Side-chain preferences of a nanobody against an archaeal peptidylprolyl isomerase

The surface covered by the nanobody took in a strand, a short helical stretch and several aspartate-bearing loops of an archaeal peptidylprolyl isomerase, possibly one domain of a larger protein. All structures and binding effects described here were computed, and none was measured.

Target sequence: MDETSRTTATVVIDLYASQAPDHVENFIAHSVNDNYKSTIFHRVIDGFMIQGGDFESGTGSGGHAYNWYGYCNGQAETSSSACDRTSWTVGDEANNGLVHEPGVISMAKTSSPNTGGSQFFIVPEDSTPSHLDGQHTVFGKVSSGLSSVTAISDVETGDNDRPIFEVRLLSVDIS

Starting nanobody: QVQLQESGGGLVQPGGSLRLSCAASGTFVNLYYAGWYRQAPGKERELVASIGENGKIKYAESVEGRFTISRDNVKNTLYLQMNSLKPEDTAMYYCRDKQQQSWGQGTQVTVSS

Folding the sequences together gives this model.
């Protein structure tokens, strides 16, 4: 077996709780409850971002908010009673003054507002997707290990931008 | 939602050239992260060439040096210049918006004597 084809790395991310409190709470809640453990980066686009956090399907179609934040599949609701948990979403906090610069962690969602669940993306060194500013909520930034994010962004992918060799997120530890 | 329309395919002899175009239209249209893929009968769809917002370009090894991807951000159009065509380049060629995960309908390229 060729052990040199398998490596691990650590990425340290500072979370911006003041600017994106619900997104940070949601990310922490998923992390401490092991929802991100052994998930994959299912969508990787060179020069753009690496995306993961779909603990339901691992394809980009799944994931939901950990707590009730007032949105059911993007629709504002006064109560969670008529909303299945798998449809819980976080309300956008995208007008928080943060922009998509290299190293940020930001919330994945559909083109509709308030549709973030659990999926997130991280911007590598060679990317500044400023067209996402004000649409996707930036909620943190890599303080260590950004070169590993960039290395992941360069892996070989199939026609749905899925890595040919699985890139796993082994754990997310909160400190 | 973006809609993608390919054109420029056809029948060409080995060694010939074709230029494919992919016009993007719709709401919030951009081609910041886009590419060309191809699918021959009985084979899986494969990347031919891609271009990112920062201008980074990748080519499949089988086409490098013969094909050139380019983009016109004013016209929202993606191009593939295909030179020195070989029979093994015969396939349906698809345009993809990687960001919105959209596919075009495809344009057929056939290389035969």

Residues were numbered sequentially along each chain, without an antibody numbering scheme. All replacements were made in the binder, and each mutant was compared with the reference, the best design up to that point.

R96W replaced a CDR3 arginine that formed a salt bridge with target D161 and a hydrogen bond to the backbone of target D159. In silico, affinity fell sharply. The mutant had no reliable pose, probably because a bulky, neutral indole could not pair with this acidic loop.

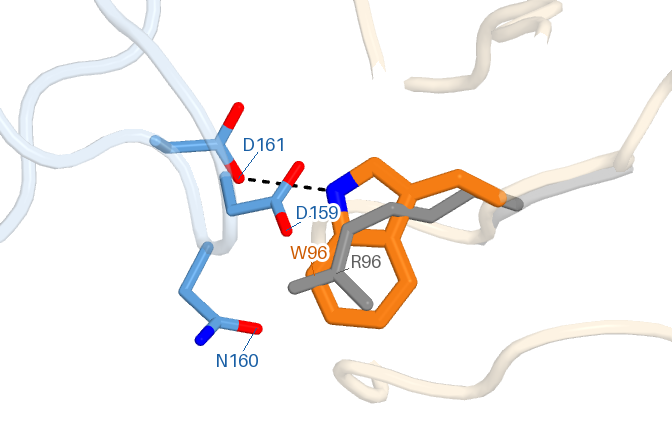
R96W beside target D159, N160 and D161, with the old side chain in gray, the new one in orange and target residues in blue. The close-ups each come from a single predicted structure, whose polar contacts are dashed; the text goes by what most predictions agree on, which may be fewer bonds.

K58L+K98D changed two lysines. K58 in CDR2 paired with target D46, while K98 in CDR3 paired with target D161, lay against I45 and made a backbone hydrogen bond to R43. The combination was predicted to hurt binding badly, and its placement was uncertain. Removing two positive charges and adding a negative one presumably suited the aspartates poorly, although the replacements were not separated.

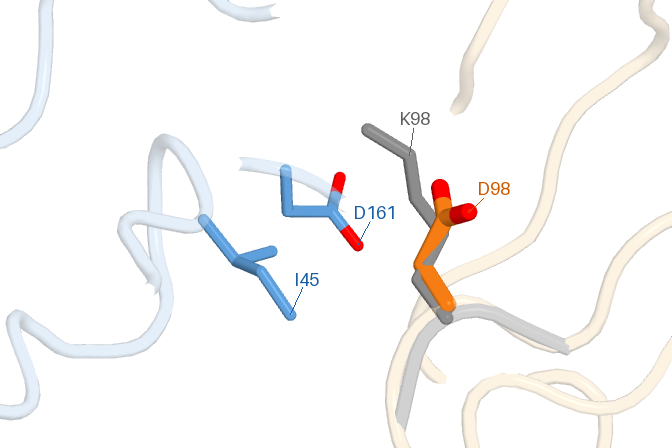
K98D, laid onto the reference pose, with target I45 and D161.

K98R exchanged the same CDR3 lysine, the partner of target R43, I45 and D161, for arginine. Predicted affinity improved, and the mutant became the reference. R98 kept these contacts and added a salt bridge to target D46, though binder R96 lost its hydrogen bond to D159. The broader guanidinium group apparently reached both aspartates.

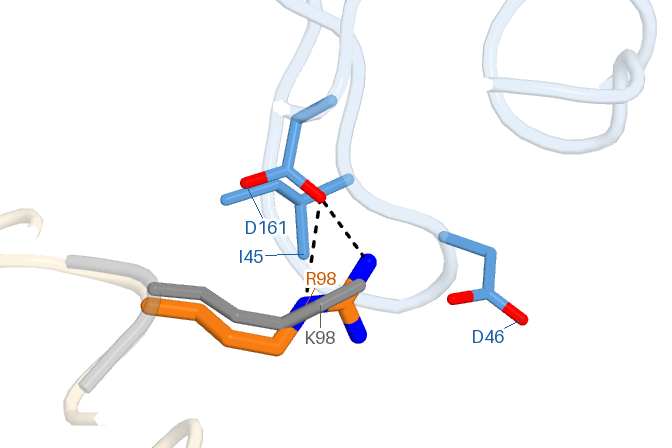
K98R with target I45, D46 and D161.

Y33L altered a CDR1 tyrosine that rested on target F48. Modelled affinity went far down, and no dependable complex emerged. Leucine, though hydrophobic, may have lacked the reach and flat face needed against the phenylalanine.

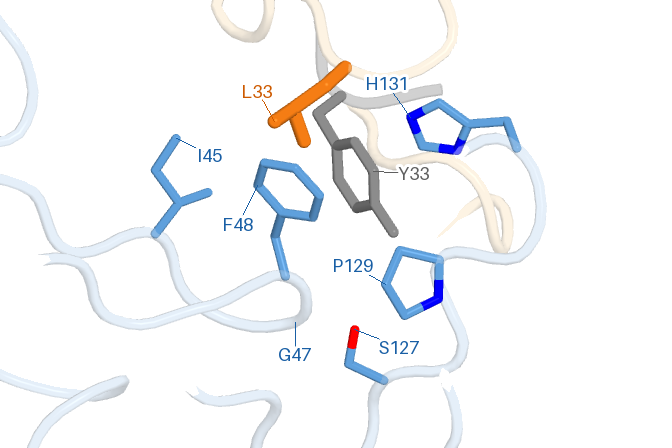
Y33L with target I45, G47, F48, S127, P129 and H131.

E53G removed a CDR2 side chain that only grazed target T128 through H131. The mutant was predicted to be a weaker binder than the reference. G53 made no persistent contact, and binder Q99 no longer packed against target H131. The glutamate may have steadied its surroundings, or glycine may have loosened the loop.

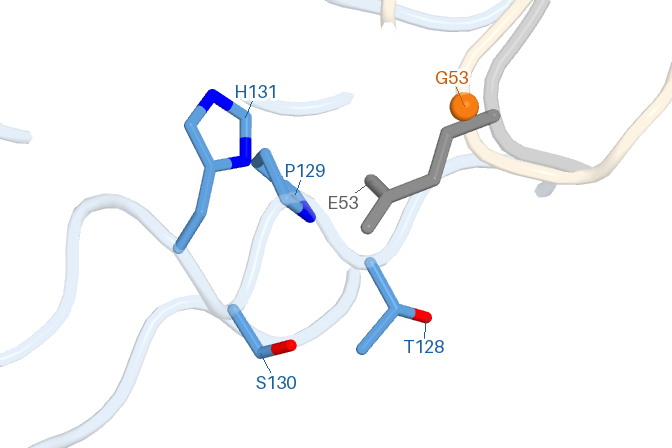
E53G with target T128, P129, S130 and H131.

Y33N+E53P changed both the tyrosine on target F48 and the glutamate near T128 through H131. The calculations indicated a large loss of affinity and gave no credible pose. Losing the aromatic ring could have been enough, given Y33L, but proline may also have distorted CDR2.

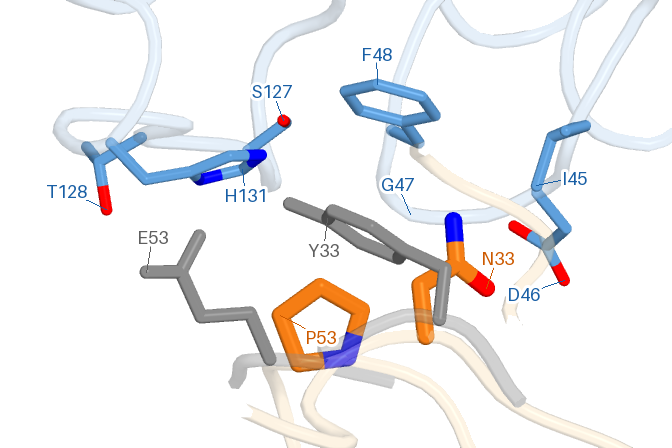
Y33N+E53P with target I45, D46, G47, F48, S127, T128 and H131.

R98F put a phenyl ring in place of the arginine that lay along target I45 and bridged D46 and D161. It seemed, in the model, to damage binding severely. No pose could be trusted, suggesting that hydrophobic bulk beside I45 was no substitute for positive charge.

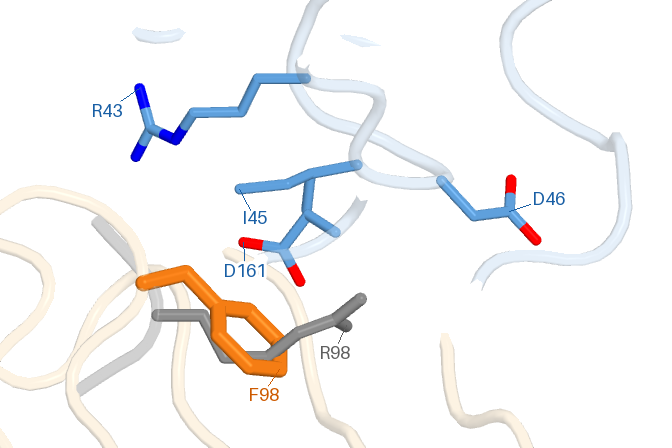
R98F with target R43, I45, D46 and D161.

Q101I replaced a CDR3 glutamine that leaned on target R43. Computed affinity declined steeply, and the binder could not be placed with confidence. A rigid, branched side chain may have fitted this polar edge less well than flexible glutamine.

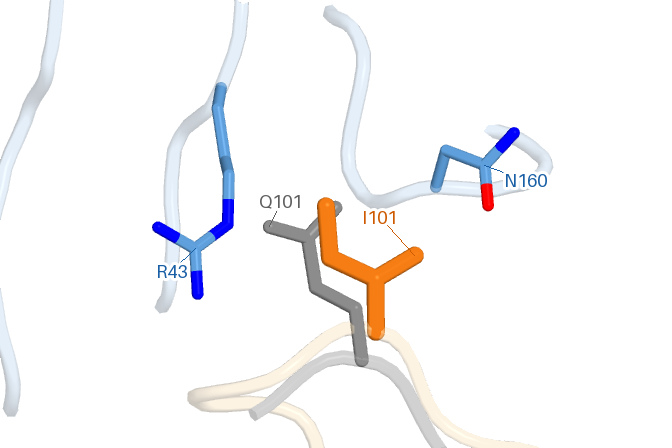
Q101I with target R43 and N160.

Q99L changed a CDR3 glutamine that packed against target F48 and H131, hydrogen-bonded to H131 and bonded through its backbone to R43. Expected affinity dropped greatly, with no well-defined complex. Leucine was similar in size but nonpolar, which pointed to the hydrogen bond with H131 as the missing feature.

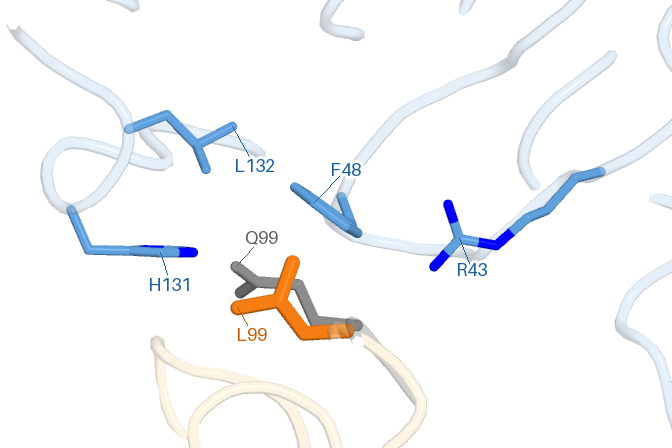
Q99L with target R43, F48, H131 and L132.

Y32R+Q99P altered that glutamine together with a CDR1 tyrosine lying against target H131. The prediction was for a much weaker binder than the reference, of uncertain orientation. Proline could not supply the side-chain hydrogen bond and may have disturbed the backbone pairing with target R43, but the share due to Y32R was unknown.

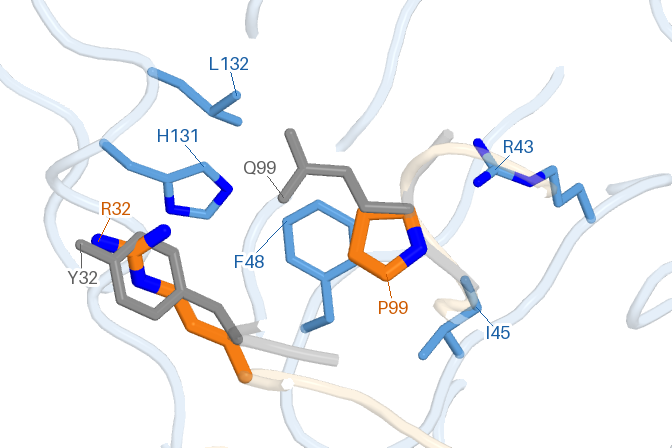
Y32R+Q99P with target R43, I45, F48, H131 and L132.

Y32Q+R96F replaced the tyrosine on target H131 and the arginine paired with target D161. In silico, the pair lowered affinity substantially and left the pose unresolved. As with R96W, an aromatic ring had displaced a salt bridge, a plausible cause that this double mutant could not isolate.

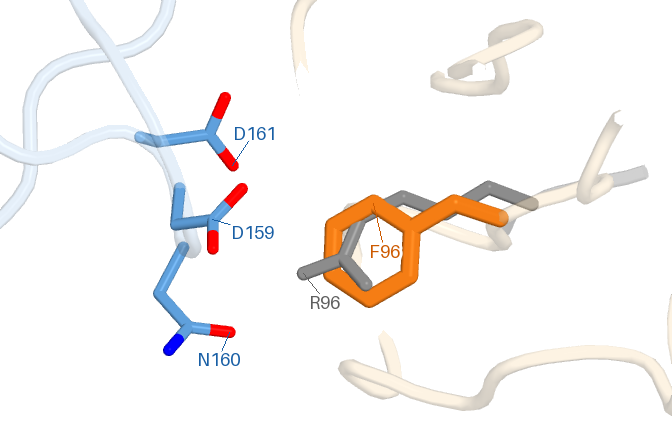
R96F with target D159, N160 and D161.

E53M+R98H changed the glutamate bordering target T128 through H131 and the arginine between target D46 and D161. This was predicted to be very harmful to binding, and no convincing arrangement was found. Histidine, shorter and mostly uncharged, probably could not sustain the salt bridges, although E53M may have contributed.

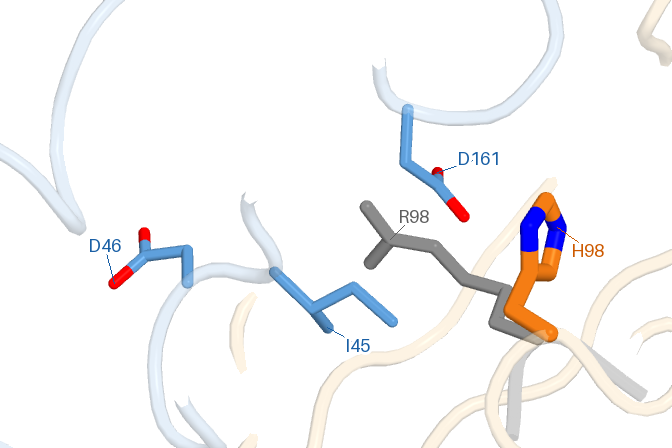
R98H with target I45, D46 and D161.

Q99E placed a negative charge on the residue that met target R43, F48 and H131. Modelled affinity improved, and the mutant, which also carried K98R, became the reference. E99 made the same contacts as glutamine, so these did not explain the gain. A carboxylate may have accepted a stronger hydrogen bond from H131 or benefited from the nearby charge of R43.

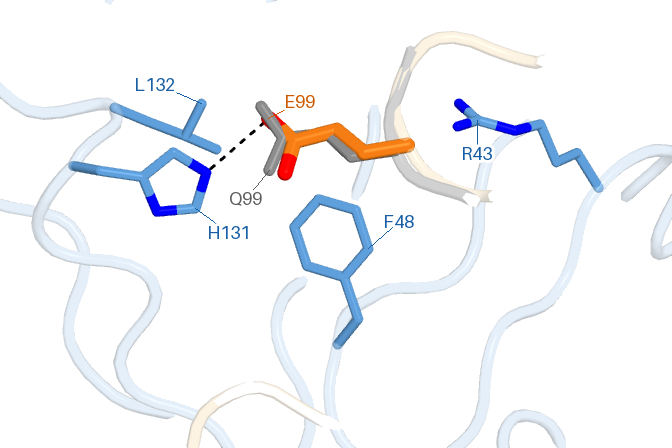
Q99E with target R43, F48, H131 and L132.

N30T changed a CDR1 asparagine that merely brushed target H131. Predicted affinity held steady, and the replacement was not retained. T30 had no lasting contact with the target, suggesting that the original one had contributed little.

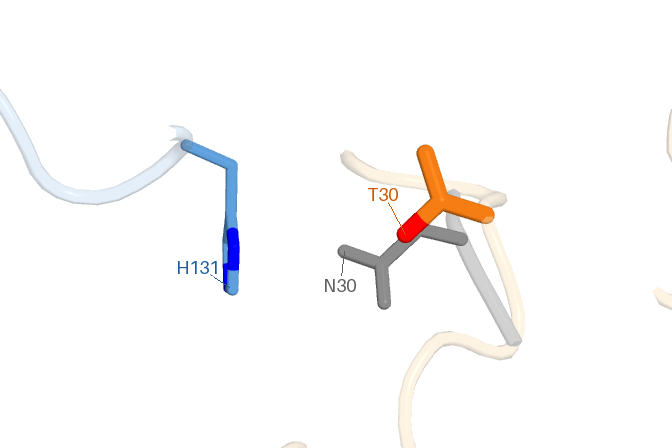
N30T with target H131.

Q101Y introduced an aromatic side chain where glutamine rested on target R43. The mutant was computed to bind far more weakly than the reference. Y101 nevertheless packed against and hydrogen-bonded to target R43, N160 and D161. Binder Y33 and E53 gained contacts with target H131, and R96 with N160, but framework Y37 and R45 lost their hold on target D159, including a salt bridge. The larger residue may have shifted the binder off this anchor, at a cost the added contacts did not repay.

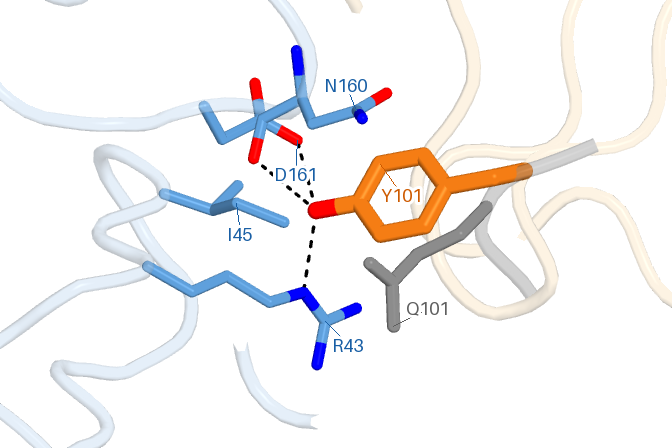
Q101Y with target R43, I45, N160 and D161.

F28T+G52T placed threonines in CDR1 and CDR2, at two positions without stable target contacts. In the calculations affinity rose, and the mutant became the reference. T28 remained clear of the target, while T52 lightly touched target D46 and G47. Such slight contact hardly explained the gain, which may have reflected loop shape and could not be assigned to either replacement.

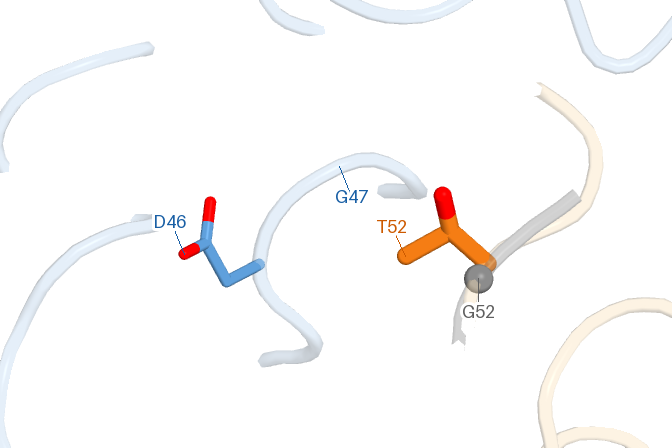
G52T with target D46 and G47.

Y32N shortened the CDR1 side chain that lay against target H131. It was predicted to make little difference to binding and was not carried forward. N32 only skimmed the histidine, so the tyrosine's packing appeared dispensable in this background.

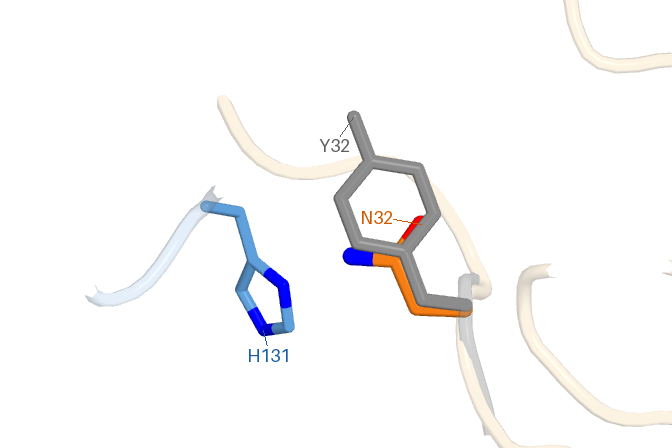
Y32N with target H131.

The best design overall was F28T+G52T+K98R+Q99E, which had a confidently modelled interface and was predicted to bind far better than the starting nanobody.

Final nanobody: QVQLQESGGGLVQPGGSLRLSCAASGTTVNLYYAGWYRQAPGKERELVASITENGKIKYAESVEGRFTISRDNVKNTLYLQMNSLKPEDTAMYYCRDREQQSWGQGTQVTVSS

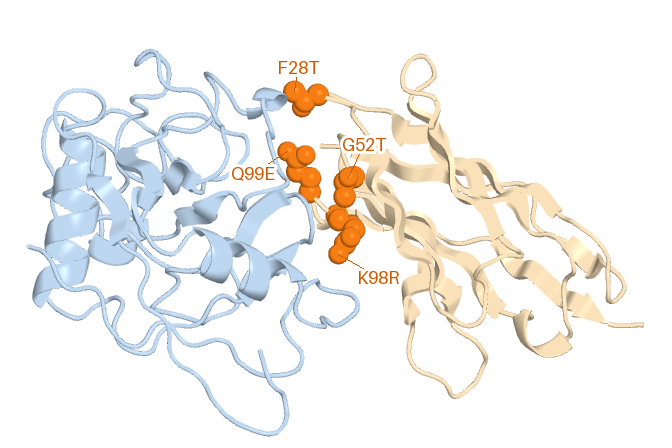
The final complex, with the target in pale blue, the binder in pale orange and side chains differing from the start as orange spheres.

Taken together, the predictions favored positive side chains facing the target's aspartates. In the final model, binder R96 and R98 paired with D161, K56 with D46 and D126, K58 with D46, and framework R45 with D159, against which Y37 and W103 also packed. Of these, only positions 96 and 98 were changed singly, and both preferred arginine, although the bridge from R98 to target D46 did not persist in the final model.

Around target R43, F48 and H131, the predictions favored tyrosine at binder position 33, a hydrogen-bonding residue at 99 (glutamate over glutamine) and glutamine at 101. Threonines at 28 and 52 were favored as a pair, and positions 30 and 32 each tolerated a small polar replacement. The changes to avoid were aromatic rings at 96 or 98, leucine at 33 or 99, glycine at 53, and isoleucine or tyrosine at 101, even where the new side chain added contacts.